Minibinder designs against universal stress protein UspA

The target was universal stress protein UspA from Eubacteriales.

Target sequence: MAENKKKILIPLDGTERSLHSIDYVKELFRKEDVTITLLNVLEIVIINDMMLSDTVVTNTQQESKATLEKAKARLQGYDVKTTSTFGYAADEILRKAREEKFDIIVMTKSSKKGLARLIGSVTRKVLQEITHSLLVVVPE

Starting binder sequence: MKKEKKELIREILEKLLRLSDRLEESSPGNPAMAEEIREAFEELKAIAERLGAESVKKYLDPDRGRLLFEVTEDEGVLYTLSAN

Predicted complex (target, then binder):
């Protein structure tokens, strides 16, 4: 087939639990069959005594880059792109998947250990609003 | 993950992806698509039973072109099928 590779979007929130999506993808898909985009959504919270400065934005972006490079290293041999964006996580995940026509989004059920039977708020909103990609919610 | 479980999950994903492609190519409300969805659901249900699923649910919203096939095993694995 001329377009054999499936485009997989893996949102990461910087927690170790979000890395389970990577392990799940590696177990299910051969590196020659997929392209992978690792997405970190940077949610900026403005606290009364803090101002968002150029330095804070730059440091946050550097932390995201480091997180994404660590995650990419777990995918040696795969065709992997990393990206980060500012926004609300579920909205940015859905927008990215639609605009870039991802075939599959792979997410964890919950970012909190011990709440594995509950769907986290980001994952729930993606599930409720997804229309053009297959959503896989990985077991803990 | 066991090899047999992994193969069953791959089979589910492949069938859902093929159906998704067919839905995007088809006009909304196409009667042939309704039959394809029914046949795909029966096949997916059979695979999920072999997987040992704790529950298998189908949720269809044809006005939005959404098909949710939920298989619950050890914390749940959720699949959704998008359409145009």
């Amino acid at each position: 087939m001329a377009e054999n590779k499936k485009k997989i979007l893996i949102p990461l929130d910087g927690t170790e639990r979000s890395l389970h999506s990577i392990d799940y993808v590696k177990e299910l898909f051969r590196k020659e069959d997929v392209t992978i985009t690792l997405l970190n959504v940077l949610e900026i919270v403005i606290i009364n005594d803090m101002m968002l400065s150029d330095t804070v934005v730059t440091n946050t972006q550097q932390e995201s880059k480091a997180t994404l490079e660590k995650a990419k290293a777990r995918l040696q041999g795969y065709d992997v792109k990393t990206t980060s964006t500012f926004g609300y996580a579920a909205d940015e995940i859905l927008r990215k998947a639609r605009e870039e026509k991802f075939d599959i989004i792979v997410m964890t059920k919950s970012s909190k250990k011990g709440l594995a039977r509950l769907i986290g708020s980001v994952t729930r909103k993606v599930l409720q609003e997804i229309t053009h990609s297959l959503l896989v919610v990985v077991p803990e | 993950m066991k090899k047999e479980k992994k193969e069953l999950i791959r089979e589910i994903l492949e069938k859902l992806l093929r159906l998704s492609d067919r839905l995007e190519e088809s006009s909304p409300g196409n009667p042939a698509m309704a039959e394809e969805i029914r046949e795909a659901f029966e096949e997916l249900k059979a695979i999920a039973e072999r997987l040992g699923a704790e529950s298998v649910k189908k949720y269809l919203d044809p006005d939005r072109g959404r098909l949710l096939f939920e298989v619950t095993e050890d914390e749940g694995v959720l699949y959704t099928l998008s359409a145009n």

All structures and binding effects described here were predicted by computation, and none was measured in a laboratory.

When L13E and L81Q were introduced into the starting binder, predicted binding declined sharply. Binder Leu13, in the first helix, had rested against target Leu134, which binder Leu81, in the third strand, only grazed. The new design could not be placed reliably on the target. Polar side chains probably suited this greasy spot poorly, though neither swap could be blamed separately. The starting binder remained the working design.

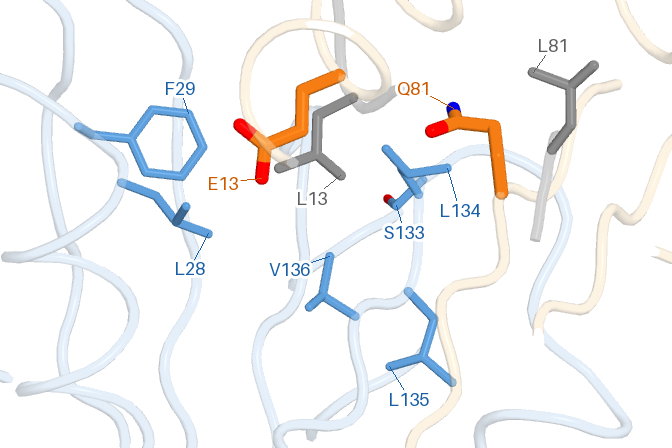
L13E and L81Q overlaid on the earlier pose near target Leu28, Phe29 and Leu134, with old side chains gray, new ones orange and target residues blue. Throughout, dashed lines are the polar contacts of just the one model drawn; some don't hold up in repeat predictions, and the text doesn't count them.

The next design carried L13K alone, and its predicted affinity was much lower. The leucine's contact with target Leu134 gave way to a complex with no dependable arrangement. Burying a charge without a partner is costly, and poor results with both lysine and glutamate suggested that binder position 13 needed a hydrophobic side chain. The swap was dropped.

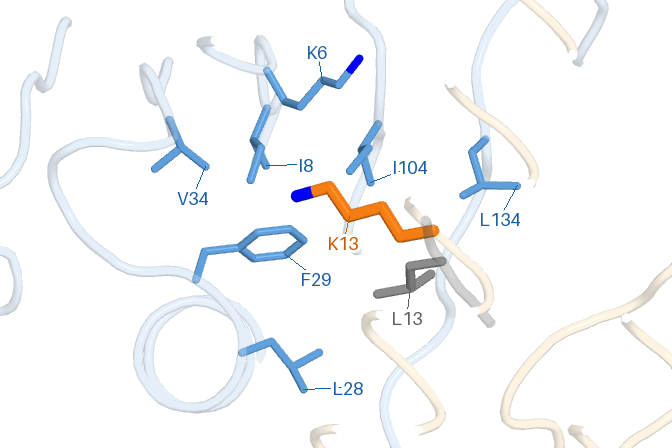
L13K overlaid on the earlier pose, among target Leu28, Phe29, Ile104 and Leu134.

L16N with E75P was flagged for a large predicted loss of affinity. Binder Leu16 had also leaned on target Leu134, while binder Glu75, in a loop, only brushed target Lys109 and Arg117. The binding mode became uncertain. Asparagine may have removed useful hydrophobic contact, or proline may have constrained the loop badly. Neither was kept.

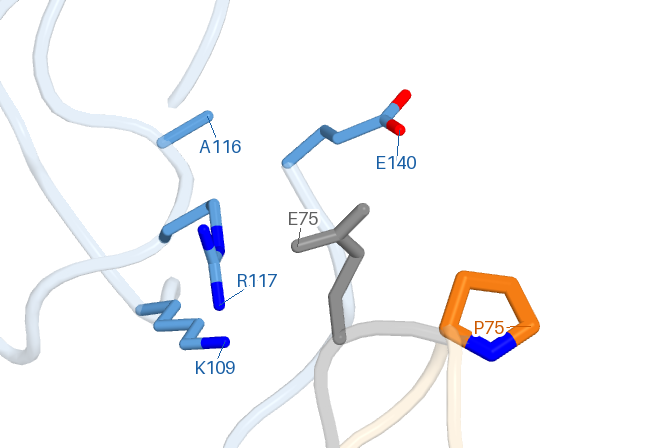
E75P beside target Lys109, Ala116, Arg117 and Glu140.

The binder with I9W and D74L underperformed the working design in the prediction. Tryptophan at binder position 9, in the first helix, met target Leu28 just as isoleucine had, and loop position 74 made no lasting contact with either side chain. Binder Leu13 even gained contact with target Leu28. The contacts did not explain the decline, and both swaps were set aside.

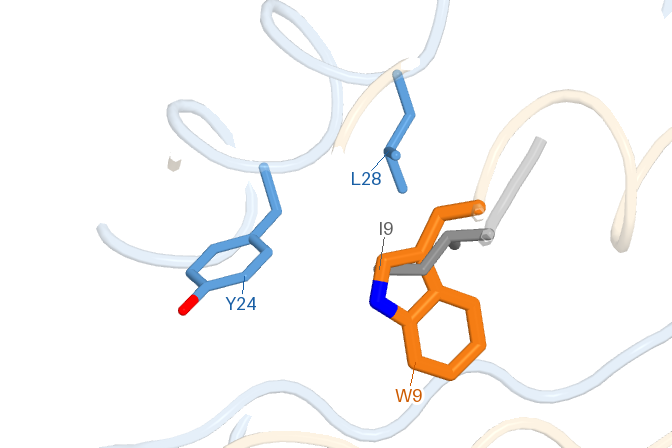
I9W next to target Tyr24 and Leu28.

With S20L and E24K in the first helix, predicted binding improved. Binder Ser20 had made no consistent contact, whereas leucine reached target His132 and Ser133. Binder Glu24 had only skimmed target His132, but lysine lay against it and formed a salt bridge with target Asp103. Nearby, binder Asp21 gained a salt bridge with target Lys6, although it also came close to the like charge of target Asp103, and binder Leu17 lost contact with both. Added nonpolar surface and better charge pairing plausibly contributed, but the credit belonged to the two swaps together. This became the working design.

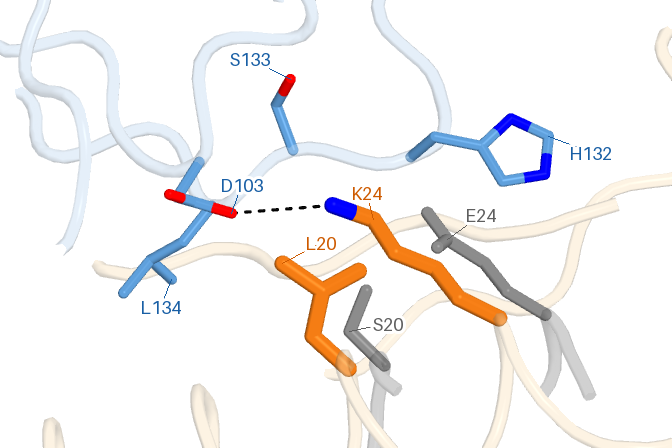
S20L and E24K with target Asp103, His132, Ser133 and Leu134.

R66Y, in the binder's second strand, neither raised nor lowered predicted affinity appreciably. Arginine had donated hydrogen bonds to the backbone of target Leu127, Gln128 and Ile130, while tyrosine held no persistent contact. Binder Arg64 also lost its salt bridge with target Glu129. New contacts elsewhere, including binder Tyr79 with target Tyr24 and binder Leu81 with target Leu134, may have compensated. Arg66 was retained.

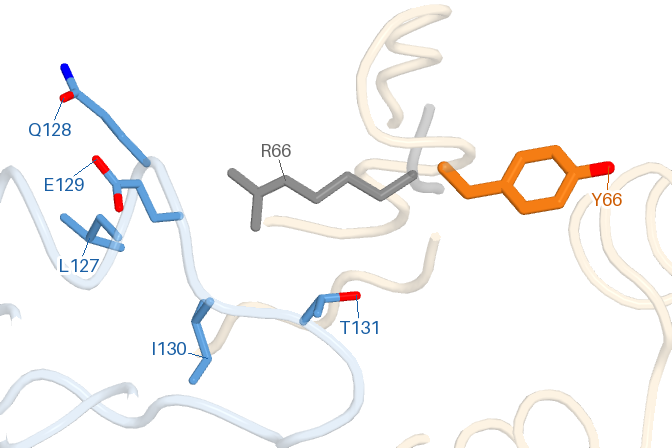
R66Y beside the target stretch from Leu127 to Thr131.

L81D registered as a predicted loss of affinity. Binder Leu81 had lightly touched target Ser133 and Leu134, and aspartate made only glancing contacts from target Ile130 to Ser133, no longer reaching Leu134. Binder Leu13 also lost target Leu28, and the salt bridge from binder Arg64 disappeared. Aspartate is a poor strand former and costly to shield from water, either of which could have mattered. Leucine stayed.

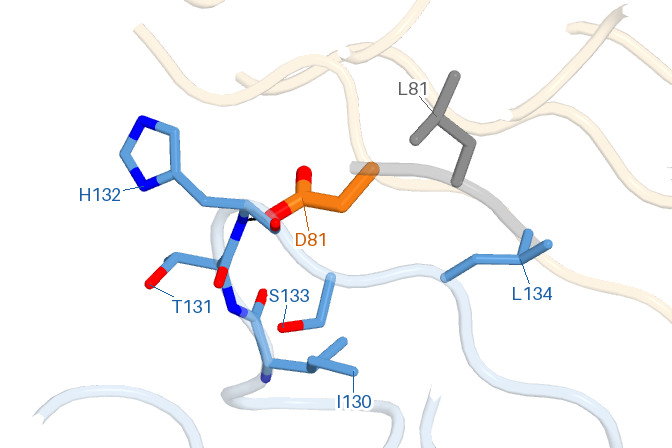
L81D near target Ile130, Thr131, His132, Ser133 and Leu134.

The binder with L20V and S82N roughly matched the working design in predicted affinity. The shorter valine at position 20 traded target His132 and Ser133 for Leu134. In the third strand, asparagine at position 82 kept the backbone pairing with target His132 and touched Thr131, but lost serine's hydrogen bonds to the backbone of target Ile130 and Ser133. The exchanges appeared to balance, and neither swap was adopted.

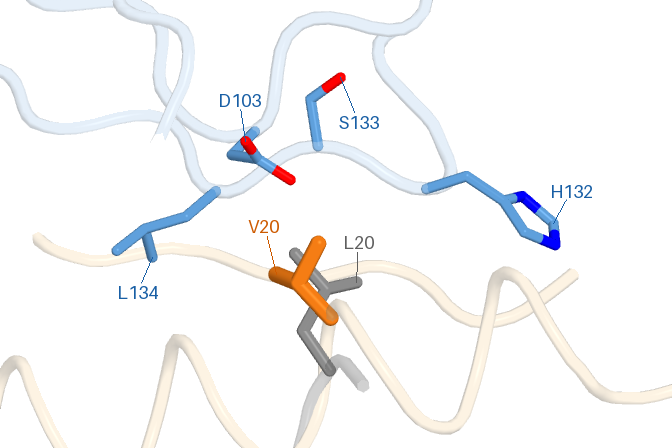
L20V with target Asp103, His132, Ser133 and Leu134.

When R66K and L78F were introduced, predicted binding held steady. Lysine at binder position 66 kept the hydrogen bonds to the backbone of target Leu127 and Gln128 but not Ile130. Phenylalanine at position 78, in the third strand, lost target Leu127 while preserving both side-chain contact and backbone pairing with target Val137. Such pairing can survive a change of side chain, which may explain the tolerance. The working design was unchanged.

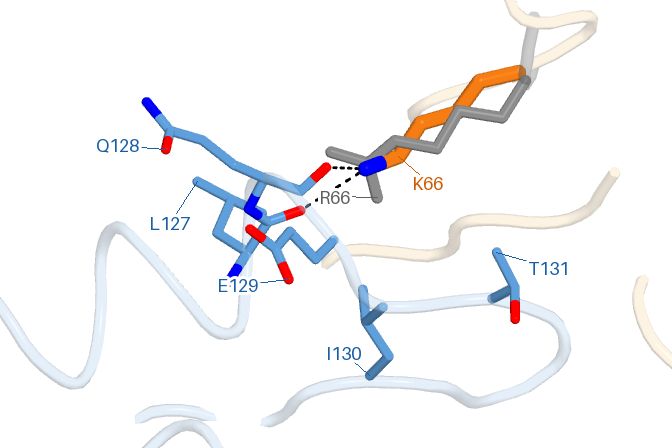
R66K alongside target Leu127, Gln128, Glu129, Ile130 and Thr131.

T80H, in the middle of the third strand, raised predicted affinity. Binder Thr80 had touched target Leu127 and paired through its backbone with target Leu135. Histidine preserved both interactions and added a hydrogen bond to the backbone of Leu127, presumably because its ring carried a donor farther out than threonine could reach. The gain came even though binder Arg64 lost its contacts with target Gln128 and Glu129. His80 entered the working design.

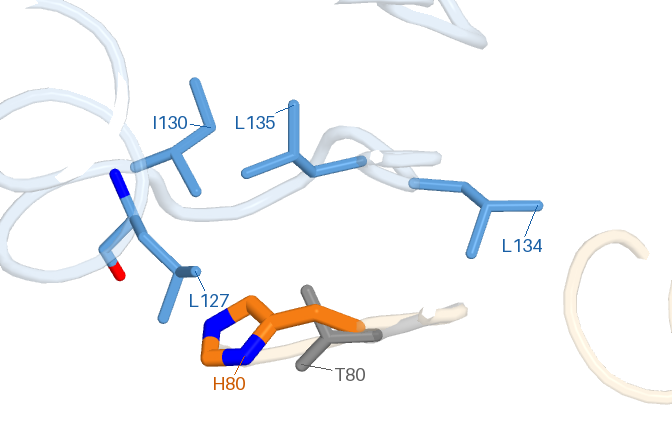
T80H among target Leu127, Ile130, Leu134 and Leu135.

L20F drew a flag for a steep drop in predicted affinity. Phenylalanine at binder position 20 met the same target residues as leucine, His132 and Ser133. Farther away, binder Lys6 lost its salt bridge with target Glu27 and binder Tyr79 lost its hydrogen bond to target Tyr24, although binder Arg64 regained contacts. Since leucine and valine had both been accommodated, the ring may have been too bulky and shifted the helix. Leu20 was kept.

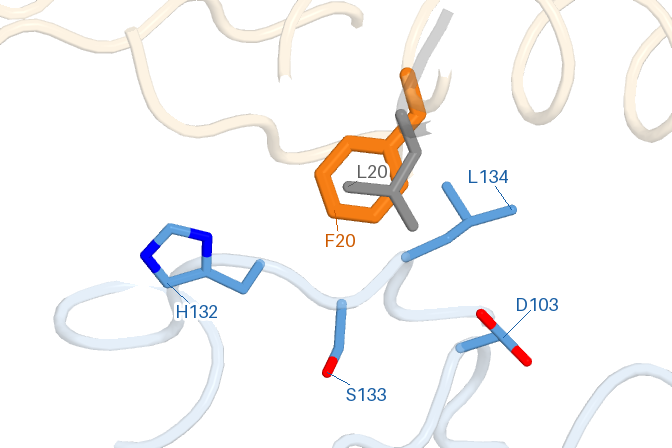
L20F against target Asp103, His132, Ser133 and Leu134.

The binder with L16R was predicted to fall far short of the working design. Binder Leu16 had helped cover target Leu134, and with arginine there the model found no convincing placement. A long, charged side chain was probably a poor substitute on this nonpolar surface, in keeping with the earlier design containing asparagine. The swap was discarded.

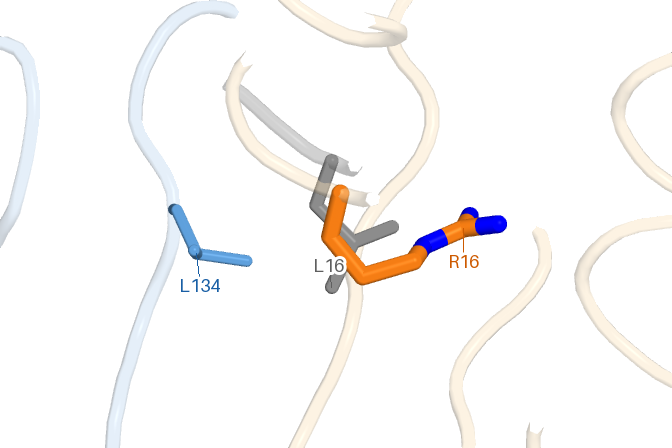
L16R overlaid near target Leu134.

Introducing S82A improved predicted binding. Alanine at binder position 82 made the same backbone hydrogen bond with target His132 as serine had. The differences lay elsewhere: binder Arg64 regained contact and a backbone hydrogen bond with target Gln128, binder Arg66 gained a hydrogen bond to the backbone of target Leu127, and binder Ala83 lost contact with His132. Removing the hydroxyl may have let this region settle more closely, though the local contacts did not establish a cause. Ala82 was carried forward.

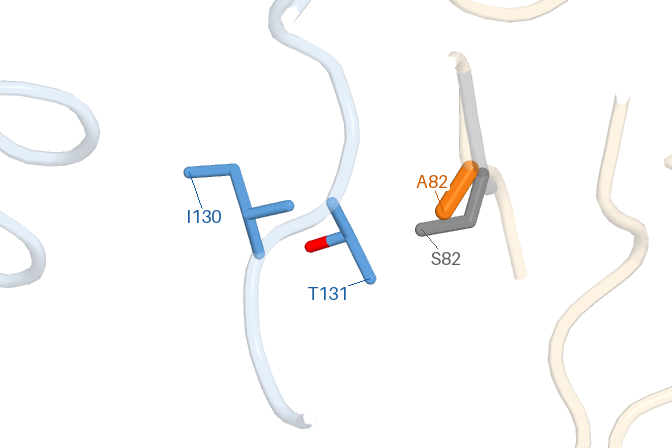
S82A near target Ile130 and Thr131.

D21E with S27P left predicted affinity about where it was. Binder Asp21 had formed a salt bridge with target Lys6 while sitting near the negative charge of target Asp103. Glutamate gave up both, keeping only faint contact with Lys6, so a lost attraction may have been offset by a relieved repulsion. Binder loop position 27 stayed clear of the target as either serine or proline. Neither swap was taken up.

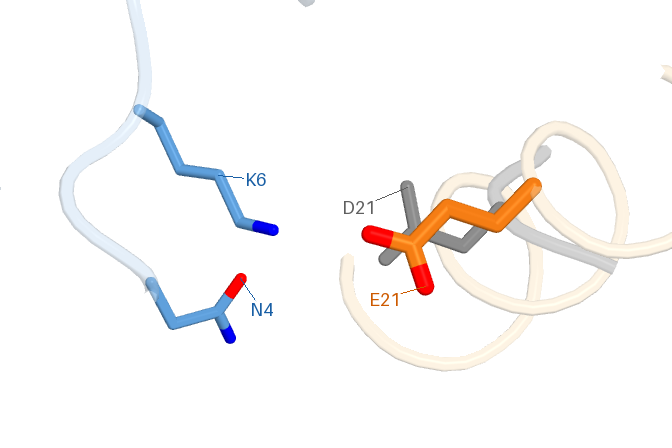
D21E near target Asn4 and Lys6.

A32E came up as a probable neutral change in predicted affinity. Binder position 32, in the second helix, had no regular contact with the target before or after, so the added charge had no evident partner there. Binder Lys24 picked up a hydrogen bond to the backbone of target His132 without apparent benefit. Alanine remained.

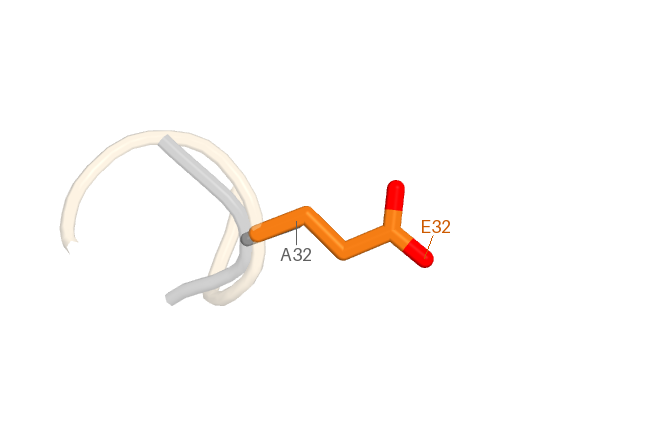
A32E, with no target residue close enough to be drawn.

The binder with H80Y trailed the working design by a wide margin in predicted binding. Tyrosine kept the contact with target Leu127 and the backbone pairing with target Leu135, but lost histidine's hydrogen bond to the Leu127 backbone and its side-chain contact with Leu135. Binder Arg66 also lost its close fit against target Gln128 and Thr131. Threonine had managed without that hydrogen bond, so the size of the loss suggested that the larger ring also fitted poorly. His80 stayed.

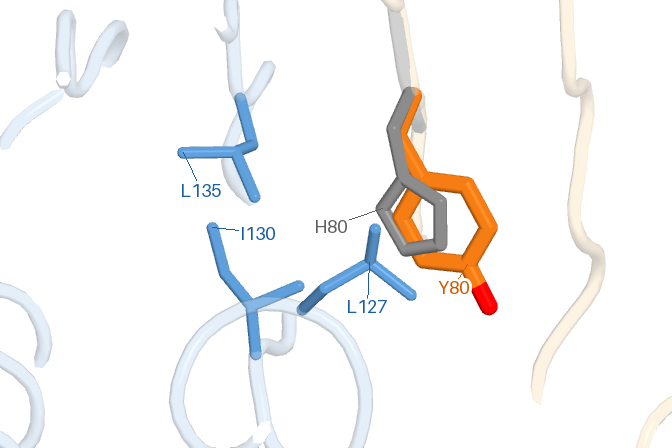
H80Y among target Leu127, Ile130 and Leu135.

When L17E was placed in the first helix, predicted binding fell steeply. Binder Leu17 had nestled against target Lys6, Ile104 and Leu134. Glutamate formed a salt bridge with Lys6 but gave up both hydrophobic partners, and binder Leu13 lost contact with target Phe29. The new ion pair apparently could not repay the loss of buried nonpolar surface. The swap was dropped.

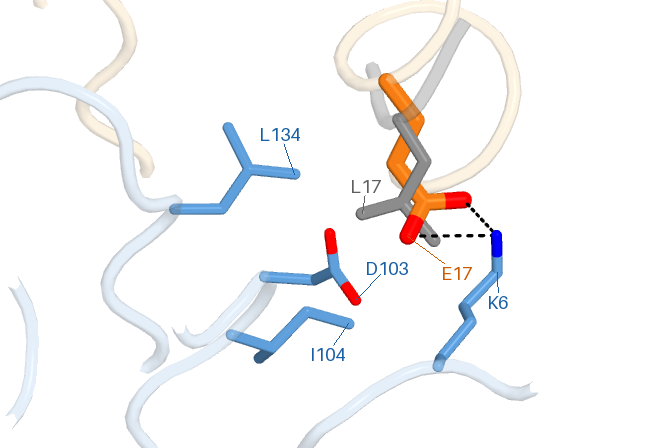
L17E with target Lys6, Asp103, Ile104 and Leu134.

With L16K, predicted affinity was greatly lowered. Binder Leu16 had sat against target Leu134, and lysine in its place left no trustworthy model of the complex. This echoed the arginine result and supported the inference that the position needed an uncharged, hydrophobic side chain. Leucine was retained.

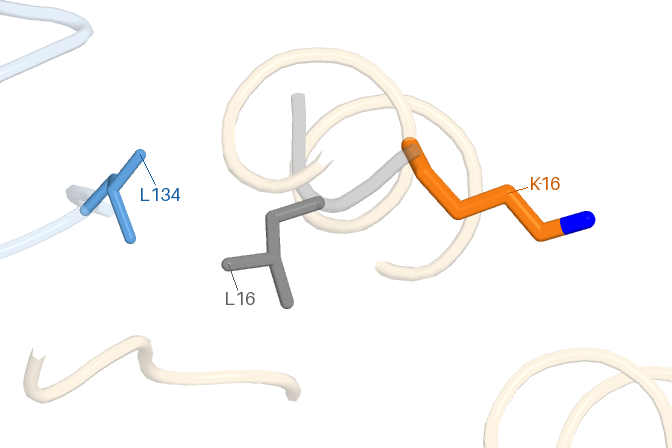
L16K overlaid on the earlier pose beside target Leu134.

Y79F, in the third strand, was flagged for a major predicted loss of affinity. Binder Tyr79 had lain against target Tyr24 and Val136 and formed a hydrogen bond with Tyr24. Phenylalanine kept only Val136, and binder Arg10 lost its hydrogen bond to the backbone of target Leu28. Because the swap removed nothing but a hydroxyl, that group seemed to hold the ring against Tyr24 and help seat the wider interface. Tyrosine was kept.

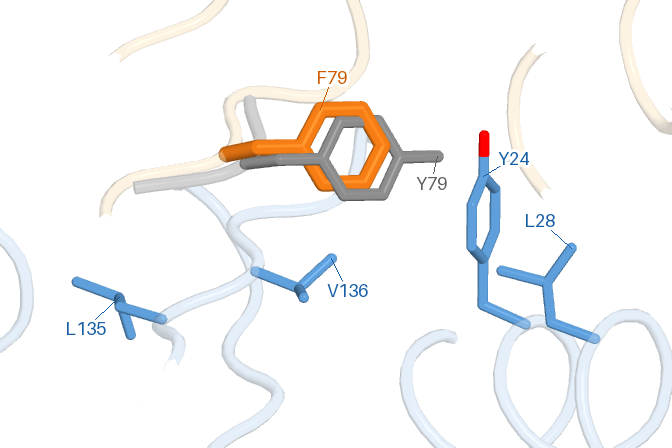
Y79F among target Tyr24, Leu28, Leu135 and Val136.

The best design overall carried S20L, E24K, T80H and S82A. It was predicted to bind far better than the starting binder, and its interface was modelled with confidence.

Final binder sequence: MKKEKKELIREILEKLLRLLDRLKESSPGNPAMAEEIREAFEELKAIAERLGAESVKKYLDPDRGRLLFEVTEDEGVLYHLAAN

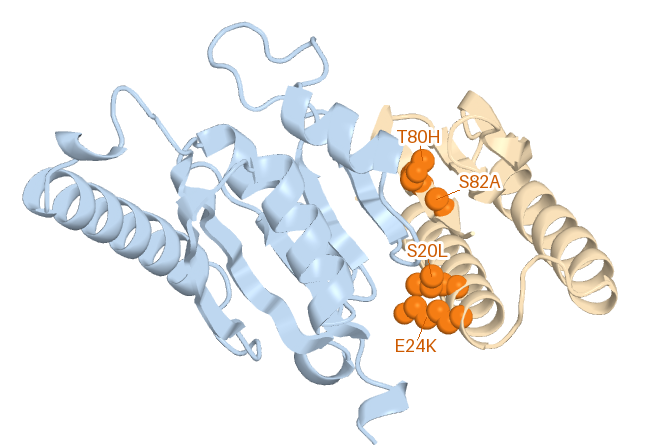
The whole final complex, with the target pale blue, the binder pale orange and the side chains that differ from the start as orange spheres.

Taken together, the predictions favored a binder that covered the target's hydrophobic patch with one helix and paired with its strand through another element, the third strand. On the helix, Leu13, Leu16 and Leu17 covered target Phe29, Ile104 and Leu134, and every design with a charged or polar replacement at these positions fared far worse, even when it gained a salt bridge. At the edge of the patch, the predictions favored Leu20 together with Lys24, which paired with target Asp103, and they disfavored an aromatic ring at position 20.

Along the binder's strand, the predictions favored backbone hydrogen bonds from positions 78, 80 and 82 to target Val137, Leu135 and His132. They called for tyrosine with its hydroxyl at 79, facing target Tyr24, and histidine at 80, able to reach the backbone of target Leu127. Leucine was preferred to aspartate at 81, and alanine to serine at 82. Binder positions 21, 27, 32, 66 and 78 tolerated the swaps tried, with no predicted gain. The main things to avoid were charge on the hydrophobic patch, oversized rings at 20 and 80, and loss of the hydroxyl at 79.